# Design review: an antibody Fv against a bacterial WYL domain-containing protein

Target sequence: MDRDIRRAIANKRLIELLYESKRRVAEPHDYGIQKGAAKLLVYQVGGESSSRIPGWKHLDVAKIERLVVLDQAFRGSRGAAHRHHKSWDVLFARVE

Starting Fv: VH: EVQLVQSGGGLVQPGRSLRLSCTASGFTFNYFLFSWVRQAPGKGLEWVGFIRSKENSYTTEYAASVKGRFTISRDDSKSIAYLQMNSLKTEDTAVYYCTRLDVAGSYWGQGTLVTVSS VL: DVVMTQSPLSLPVTPGEPASISCRSSQSPKSRKWFFNIDWYLQKPGQSPQLLIYLATKLASGVPDRFSGSGSGTDFTLKISRVEAEDVGVYYCMQQPFSGPLTFGPGTKVDIK

Structure prediction before any mutation:
Amino acid sequence: MDRDIRRAIANKRLIELLYESKRRVAEPHDYGIQKGAAKLLVYQVGGESSSRIPGWKHLDVAKIERLVVLDQAFRGSRGAAHRHHKSWDVLFARVE
Amino acid sequence: EVQLVQSGGGLVQPGRSLRLSCTASGFTFNYFLFSWVRQAPGKGLEWVGFIRSKENSYTTEYAASVKGRFTISRDDSKSIAYLQMNSLKTEDTAVYYCTRLDVAGSYWGQGTLVTVSS
Amino acid sequence: DVVMTQSPLSLPVTPGEPASISCRSSQSPKSRKWFFNIDWYLQKPGQSPQLLIYLATKLASGVPDRFSGSGSGTDFTLKISRVEAEDVGVYYCMQQPFSGPLTFGPGTKVDIK
Repeated sequence: MDRDIRRAIANKRLIELLYESKRRVAEPHDYGIQKGAAKLLVYQVGGESSSRIPGWKHLDVAKIERLVVLDQAFRGSRGAAHRHHKSWDVLFARVE
Repeated sequence: EVQLVQSGGGLVQPGRSLRLSCTASGFTFNYFLFSWVRQAPGKGLEWVGFIRSKENSYTTEYAASVKGRFTISRDDSKSIAYLQMNSLKTEDTAVYYCTRLDVAGSYWGQGTLVTVSS
Repeated sequence: DVVMTQSPLSLPVTPGEPASISCRSSQSPKSRKWFFNIDWYLQKPGQSPQLLIYLATKLASGVPDRFSGSGSGTDFTLKISRVEAEDVGVYYCMQQPFSGPLTFGPGTKVDIK
């Protein structure tokens, strides 16, 4: 899973994943450690959600099931403003 | 820059076969799904099918109108996607586009005319 | 499976007037929730289709802000606040299922009258 997340961020590829029993399609943006746990900041563009799509989701990597790197791209970073609510202890990858 | 350059096409009789090619440059071809979309003269856009990447097992899907007659393939070493069209019918007459669709962008080939008539 | 409809199919306009195009997608009661959103394309005469709106509401790069998209669920709208001569062509909505089959609407031909 770690390699797939890094590869998807590096190549600006969408991911499909199961999180809290919901199938989601998202842009992976930031991946790292927050408060001792691996976290993934995504922009969800499709799938199931209790809120409107598209939108930012902050995922606990330990809760991610069946992550697949899709064969579609996204543009990349949506600017620094999307990161103002995130404090990373260790940043493994960030989309450009 | 991302480019999709198409080749093939032409005039063929019903029942014959034709292969279209779509050569990609400016990106890592192997990572992406490629679709074929056609447009009959004076008509709208119609999805024909796609081929997924190696990571997604090269799976293919086809529109019902072409299933069993058309085959999509790819050669990752040459960065080419193919559309093999068999048992052609007059209703297959169209401009055929290859395309790579991103979330916030799209890339289309220049289009290749296929005319099926006796 | 999925059927896309558009209204109107033909839309004559005068430059400077607003324009509005509707798109509706069907749903199957037995399908899993579709992972899709609506994109809008413009095909100008003699050209390949170009992306105008993605994710129902977001402008593609280089698209002027006179274009806007709205809607959710199964009903979507493209608006042009003031039509210009360069906006003539056929407008398609498209259901983007993310790594799946594409479905295009029938198109709306926008012409200057």

The site on this WYL domain-containing protein centres on the loop from Leu70 to Arg75, which presents the acidic Asp71. Arg7 and Arg13 add a basic patch, while Leu14, Val25 and Val45 offer hydrophobic surface. Target residues carry no prefix; binder residues are marked H: for the heavy chain and L: for the light, numbered sequentially along each chain.

In the starting design, CDR-H1, CDR-H2 and CDR-L3 converge on Asp71, and CDR-H3 follows Gln72 to Phe74. The heavy chain also reaches the basic patch, and the light chain covers much of the hydrophobic surface. Every structure and effect described here is computed by a predictive model, not measured.

## Trial 1: L:N37D

After L:N37D, the binder is predicted to hold the target more loosely than the template does, the template being the best design so far, here the starting Fv. L:Asn37 in CDR-L1 only grazes Val45, and the aspartate has no lasting contact. Nearby packing shifts: H:Val103 trades Phe74 for Val45, and L:Phe36 replaces L:Phe98 against Leu14. H:Leu101 also loses its backbone hydrogen bond to Gln72. A charge may be harder to accommodate than a neutral amide beside this hydrophobic surface. The change is dropped.

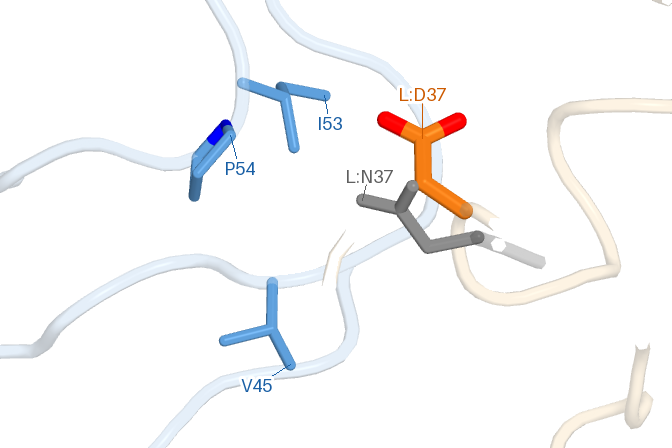
L:N37D, with the old side chain in gray, the new one in orange, and target residues Val45, Ile53 and Pro54 in blue. Only one of the repeated predictions is pictured each time, with dashes for its possible hydrogen bonds; some don't hold up in repeat predictions, and the text doesn't count them.

## Trial 2: H:L33Y

The computed verdict on H:L33Y is strongly detrimental. H:Leu33 in CDR-H1 rests against Asp71, and their backbones share a hydrogen bond. With tyrosine, the binder cannot be placed reliably on the target. Tyrosine could in principle make the same backbone bond, so the likelier difficulty is fitting its larger ring where several loops meet. Leucine stays.

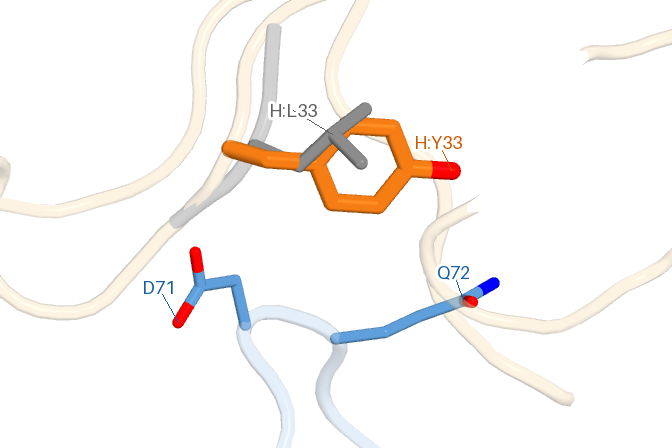
H:L33Y beside target residues Asp71 and Gln72.

## Trial 3: H:S53T + L:S99G

With H:S53T + L:S99G, predicted affinity falls sharply. In the template, H:Ser53 in CDR-H2 and L:Ser99 in CDR-L3 both hydrogen-bond to Asp71, and L:Ser99 also has a backbone hydrogen bond with Gln72. The variant yields no dependable complex. Threonine keeps a hydroxyl but adds a methyl group that may crowd the site, while glycine removes the hydroxyl and loosens the loop. Either could be responsible, and neither is kept.

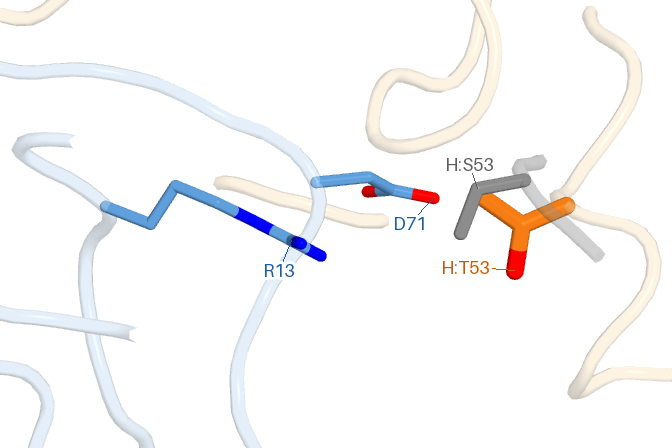
H:S53T near target Arg13 and Asp71, with the variant laid onto the template's pose.

## Trial 4: L:T57S

Given L:T57S, modelled binding stays about level. Neither threonine nor serine at this CDR-L2 position keeps in touch with the target, so losing a methyl group plausibly costs the interface little. The template retains threonine.

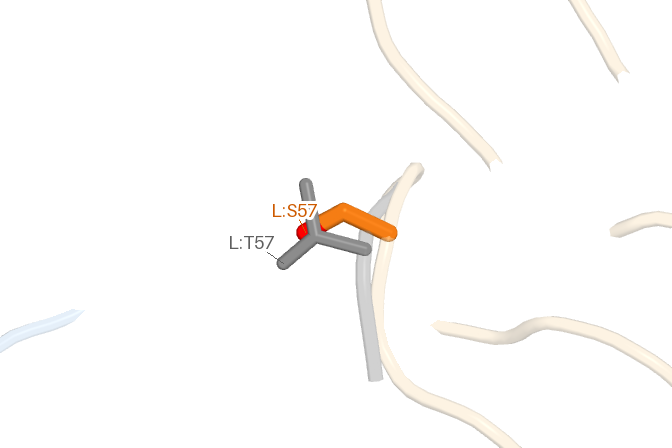
L:T57S, with no target residue close enough to be drawn.

## Trial 5: L:F35L

The L:F35L variant is predicted to bind much as the template does. L:Phe35 in CDR-L1 lies against Gly47; leucine keeps that contact and also reaches Glu16, Arg23 and Val25. The position appears to accept either an aromatic or an aliphatic hydrophobe, and touching more of the target brings no evident gain. Phenylalanine remains.

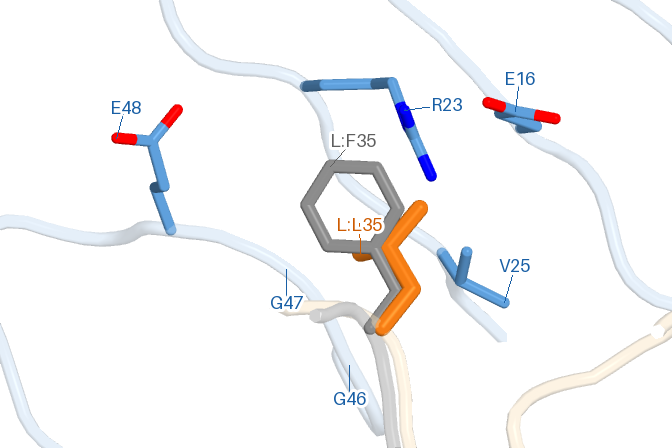
L:F35L among target residues Glu16, Arg23, Val25 and Gly46 to Glu48.

## Trial 6: H:R52I

Once H:R52I is in the sequence, affinity is expected to be far lower. H:Arg52 in CDR-H2 sits against Asp71, whereas the isoleucine variant has no trustworthy binding position. A long, positively charged side chain suits an acidic neighbour, and a branched hydrocarbon probably leaves that carboxylate poorly compensated. Arginine is retained.

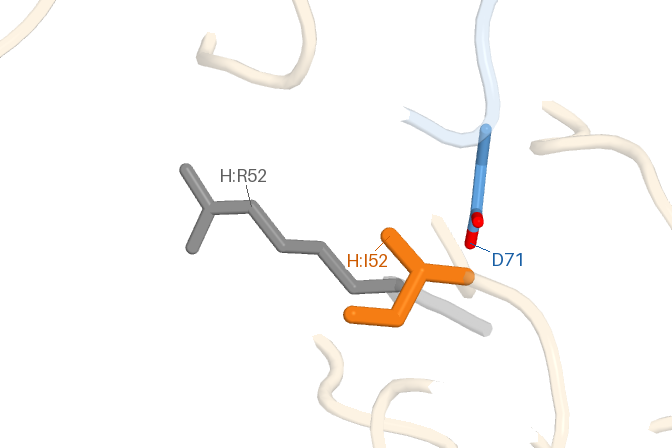
H:R52I next to target Asp71.

## Trial 7: L:F98P + L:S99W

After L:F98P + L:S99W, the binder's predicted grip is far looser than the template's. L:Phe98 covers Leu14, Val25 and Val45, while L:Ser99 bonds to Asp71 and Gln72, so this stretch of CDR-L3 serves both hydrophobic and polar parts of the site. The variant's placement is too uncertain to read. Proline removes the aromatic ring and constrains the backbone, and tryptophan puts bulk where a small hydroxyl fits. This trial cannot separate their effects, and both are discarded.

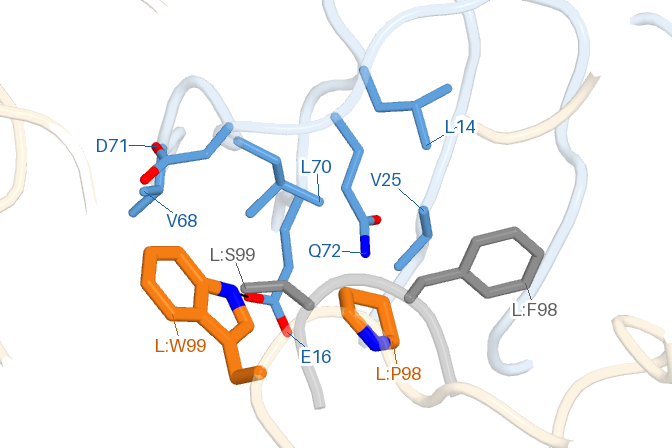
L:F98P + L:S99W with target residues including Leu14, Val25, Asp71 and Gln72.

## Trial 8: H:E55Y + L:K58M

For H:E55Y + L:K58M, the modelled verdict is severely detrimental. H:Glu55 in CDR-H2 forms salt bridges with Arg7 and Arg13, and L:Lys58 in CDR-L2 lies near the like-charged Arg78. No convincing complex emerges for the variant. Losing the salt bridges may outweigh any relief of repulsion by methionine, though the lysine change could carry a cost of its own. The template is unchanged.

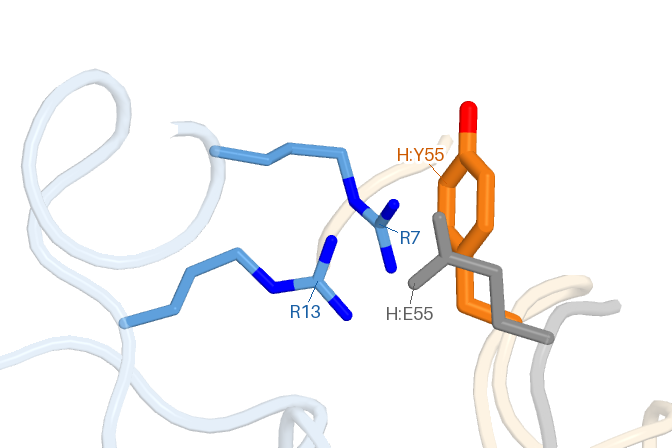
H:E55Y near target Arg7 and Arg13, with the variant superimposed on the template's pose.

## Trial 9: L:R32S

With L:R32S, computed affinity falls steeply. L:Arg32 in CDR-L1 has no persistent contact with the target, yet the serine variant cannot be positioned with confidence. The contacts do not explain this result; an indirect effect on loop shape or charge is possible. Serine is not adopted.

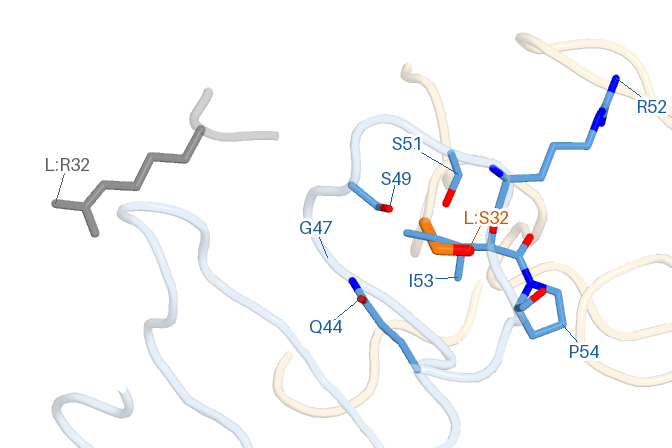
L:R32S laid onto the template's pose, with target residues including Gln44, Gly47, Ser49 and Arg52.

## Trial 10: H:Y31F + L:R32K

Given H:Y31F + L:R32K, predicted binding rises. H:Tyr31 in CDR-H1 lies against Asn11 and Arg13, with a backbone hydrogen bond to the latter. Phenylalanine keeps the packing without that bond, which suggests the ring is enough here. L:Lys32 preserves a long, positive side chain and, like the arginine, has no regular partner on the target.

Elsewhere, H:Asp102 in CDR-H3 gains a hydrogen bond to the backbone of Ala73. That may contribute, but the gain cannot be assigned to either change alone. Both enter the template.

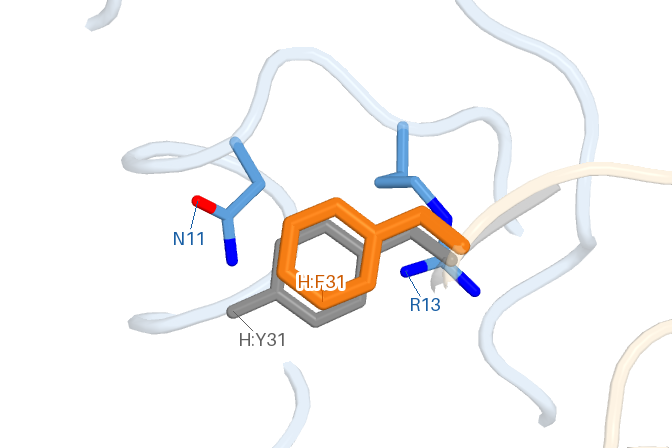
H:Y31F beside target residues Asn11 and Arg13.

## Trial 11: H:L33T + H:S53A

The H:L33T + H:S53A variant is predicted to bind far worse than the new template. Both original residues touch Asp71 and hydrogen-bond with it, and the variant has no well-defined binding mode. Threonine shortens the leucine and branches close to the backbone, while alanine lacks the serine hydroxyl. Either or both may spoil the fit around Asp71, and the pair is set aside.

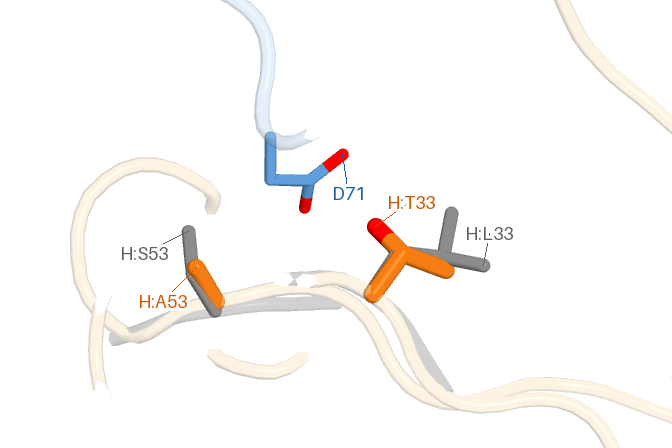
H:L33T + H:S53A around target Asp71, with the variant overlaid on the template's pose.

## Trial 12: H:A104G

Once H:A104G is in the sequence, affinity is expected to be much higher. In the template, H:Ala104 in CDR-H3 presses against Arg75 and has a backbone hydrogen bond with it; glycine merely brushes that residue. Meanwhile H:Arg52 gains a salt bridge with Asp71, and L:Phe98 extends its packing to Gly46.

Removing the methyl group, or freeing the backbone, may let the Fv settle more closely on the rest of the site. On that reading, a local contact is worth giving up when it holds other loops away from their partners. H:Gly104 joins the template.

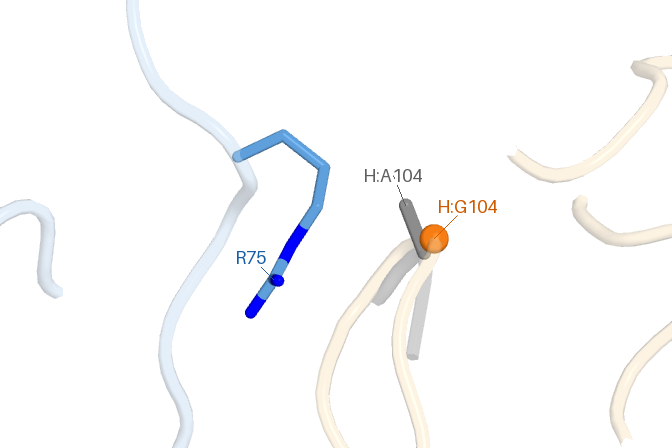
H:A104G next to target Arg75.

## Trial 13: H:E55T

After H:E55T, the binder is modelled as holding on more loosely than the updated template. The salt bridges to Arg7 and Arg13 disappear, and threonine finds no stable partner. Packing is also lost between H:Phe31 and Asn11, H:Phe32 and Gln72, and H:Arg52 and Asp71. New hydrogen bonds from H:Asn56 to Asp71 and between the backbones of L:Phe35 and Gly47 apparently do not compensate. The glutamate seems to help seat the heavy chain as well as pair its charge, and it stays.

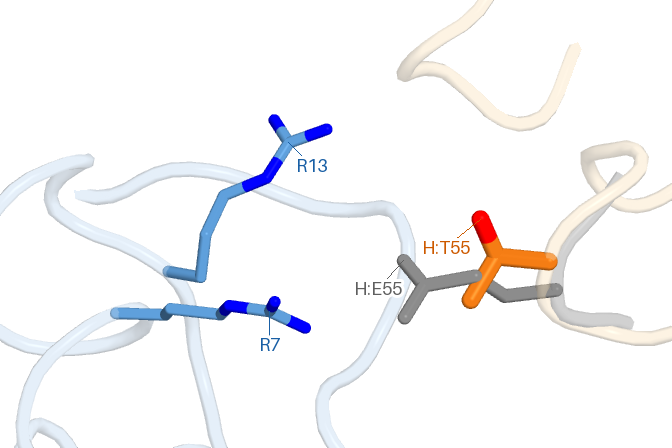
H:E55T with target residues Arg7 and Arg13.

## Trial 14: H:E55T + L:S99W

The predicted verdict on H:E55T + L:S99W is strongly detrimental. The same salt bridges and heavy-chain packing are lost as in trial 13. In addition, L:Trp99 leans on Val25 in place of the serine's hydrogen bonds to Asp71 and Gln72. H:Asn56 again bonds to Asp71, and L:Trp34 meets Gly47. Since H:E55T alone costs less, the further loss points to L:S99W: hydrophobic packing seems a poor exchange for these polar contacts. Neither change is carried forward.

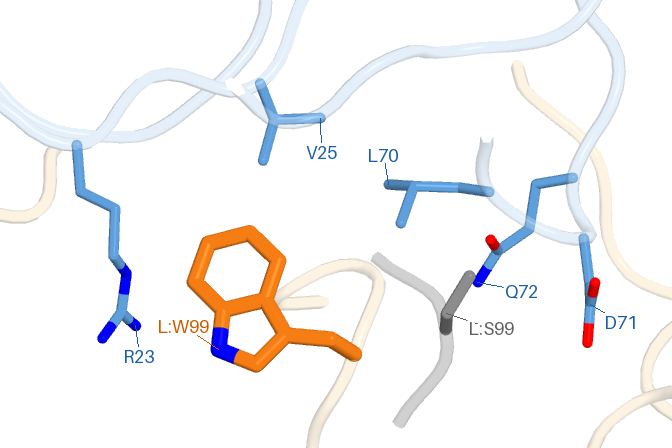
L:S99W among target residues Arg23, Val25, Leu70, Asp71 and Gln72.

## Trial 15: H:L33W + H:E55A

With H:L33W + H:E55A, modelled affinity falls a long way. The changes replace the leucine against Asp71 and the glutamate paired with Arg7 and Arg13, leaving no reliable structure to inspect. Tryptophan may crowd the site, as suspected for tyrosine in trial 2, and alanine cannot form salt bridges. Their shares of the loss are unknown, and the template stands.

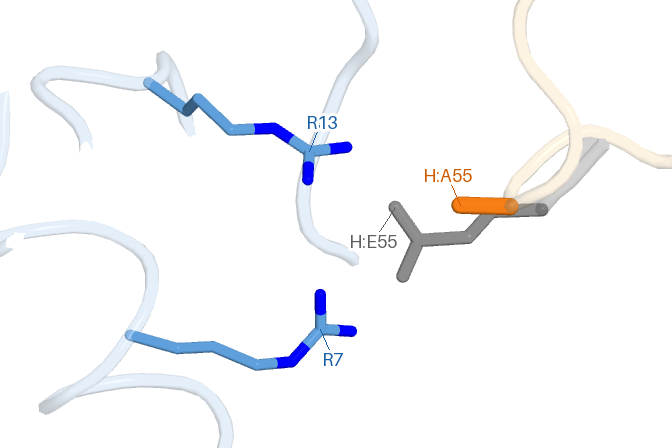
H:E55A near target Arg7 and Arg13, with the variant placed in the template's pose.

## Trial 16: H:S53D + L:Y54R

Given H:S53D + L:Y54R, computed binding drops heavily. H:Ser53 nestles against Asp71 with a backbone hydrogen bond, while the framework residue L:Tyr54 just reaches Arg78. How the variant would sit is unresolved. Each change brings like charges together, aspartate by Asp71 and arginine by Arg78, so repulsion is plausible at either place. Both are rejected.

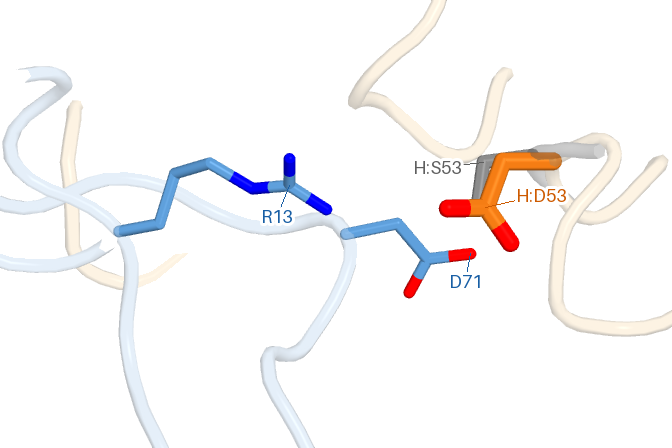
H:S53D near target Arg13 and Asp71, with the variant laid onto the template's pose.

## Trial 17: H:E55L

The H:E55L variant is predicted to bind far worse than the template. Leucine contacts Val69 instead of bridging to Arg7 and Arg13, and H:Phe31, H:Phe32 and H:Arg52 lose the same packing as in trial 13. The missing negative charge is the likely common cause. The contacts do not show why leucine fares worse than threonine, although a larger hydrophobe may suit the basic patch even less. Glutamate remains.

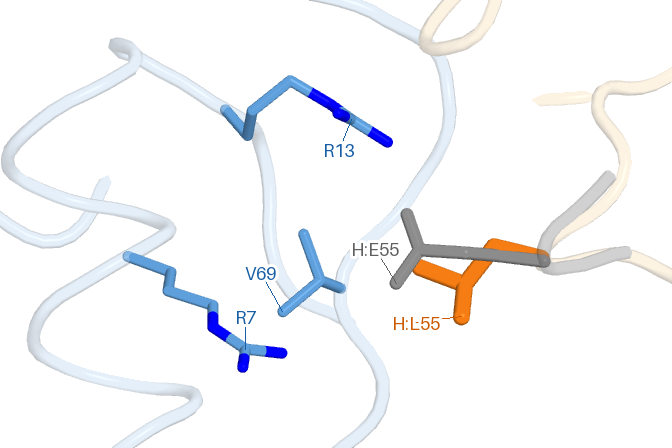
H:E55L with target residues Arg7, Arg13 and Val69.

## The final design

Best design overall: VH: EVQLVQSGGGLVQPGRSLRLSCTASGFTFNFFLFSWVRQAPGKGLEWVGFIRSKENSYTTEYAASVKGRFTISRDDSKSIAYLQMNSLKTEDTAVYYCTRLDVGGSYWGQGTLVTVSS VL: DVVMTQSPLSLPVTPGEPASISCRSSQSPKSKKWFFNIDWYLQKPGQSPQLLIYLATKLASGVPDRFSGSGSGTDFTLKISRVEAEDVGVYYCMQQPFSGPLTFGPGTKVDIK

It carries H:Y31F + L:R32K + H:A104G. Its predicted binding is far better than that of the starting Fv, and its interface is modelled with confidence.

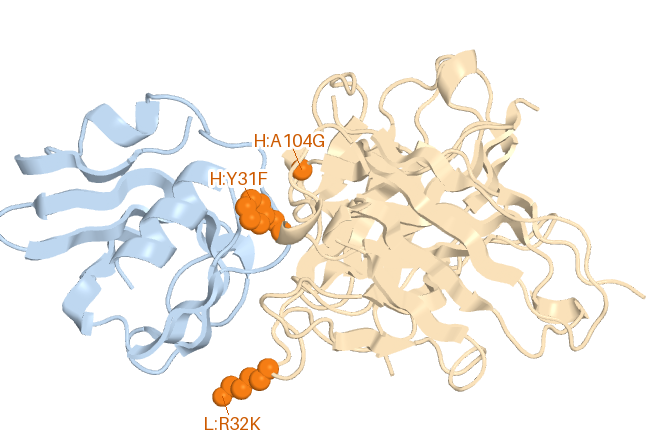
The whole final complex, with the target in pale blue, the binder in pale orange, and side chains that differ from the start as orange spheres.

## What this target wants from a binder

The predictions favor a close fit around Asp71: a medium-sized aliphatic residue at H:Leu33, a positive charge at H:Arg52, and small polar residues at H:Ser53 and L:Ser99. Every variant that alters this group is predicted to bind far worse, although the serines are changed only alongside other positions. They also favor the acidic H:Glu55 opposite Arg7 and Arg13, where neither threonine nor leucine is an adequate substitute.

Around that core, the favored design places aromatic rings at H:Phe31 against Asn11 and Arg13, at H:Phe32 against Gln72 and Ala73, and at L:Phe98 over Leu14, Val25 and Val45. CDR-H3 hydrogen-bonds along Gln72 and Ala73, sets the hydrophobic H:Val103 against Leu14 and Phe74, and does much better with H:Gly104 than with alanine. L:Phe35 and L:Thr57 tolerate the conservative changes tried, while L:Lys32 seems best kept long and basic despite its lack of steady contact.

The predictions argue against adding bulk or negative charge beside Asp71, putting an acid at L:Asn37, and trading salt bridges or hydrogen bonds to the charged core of the site for hydrophobic contact.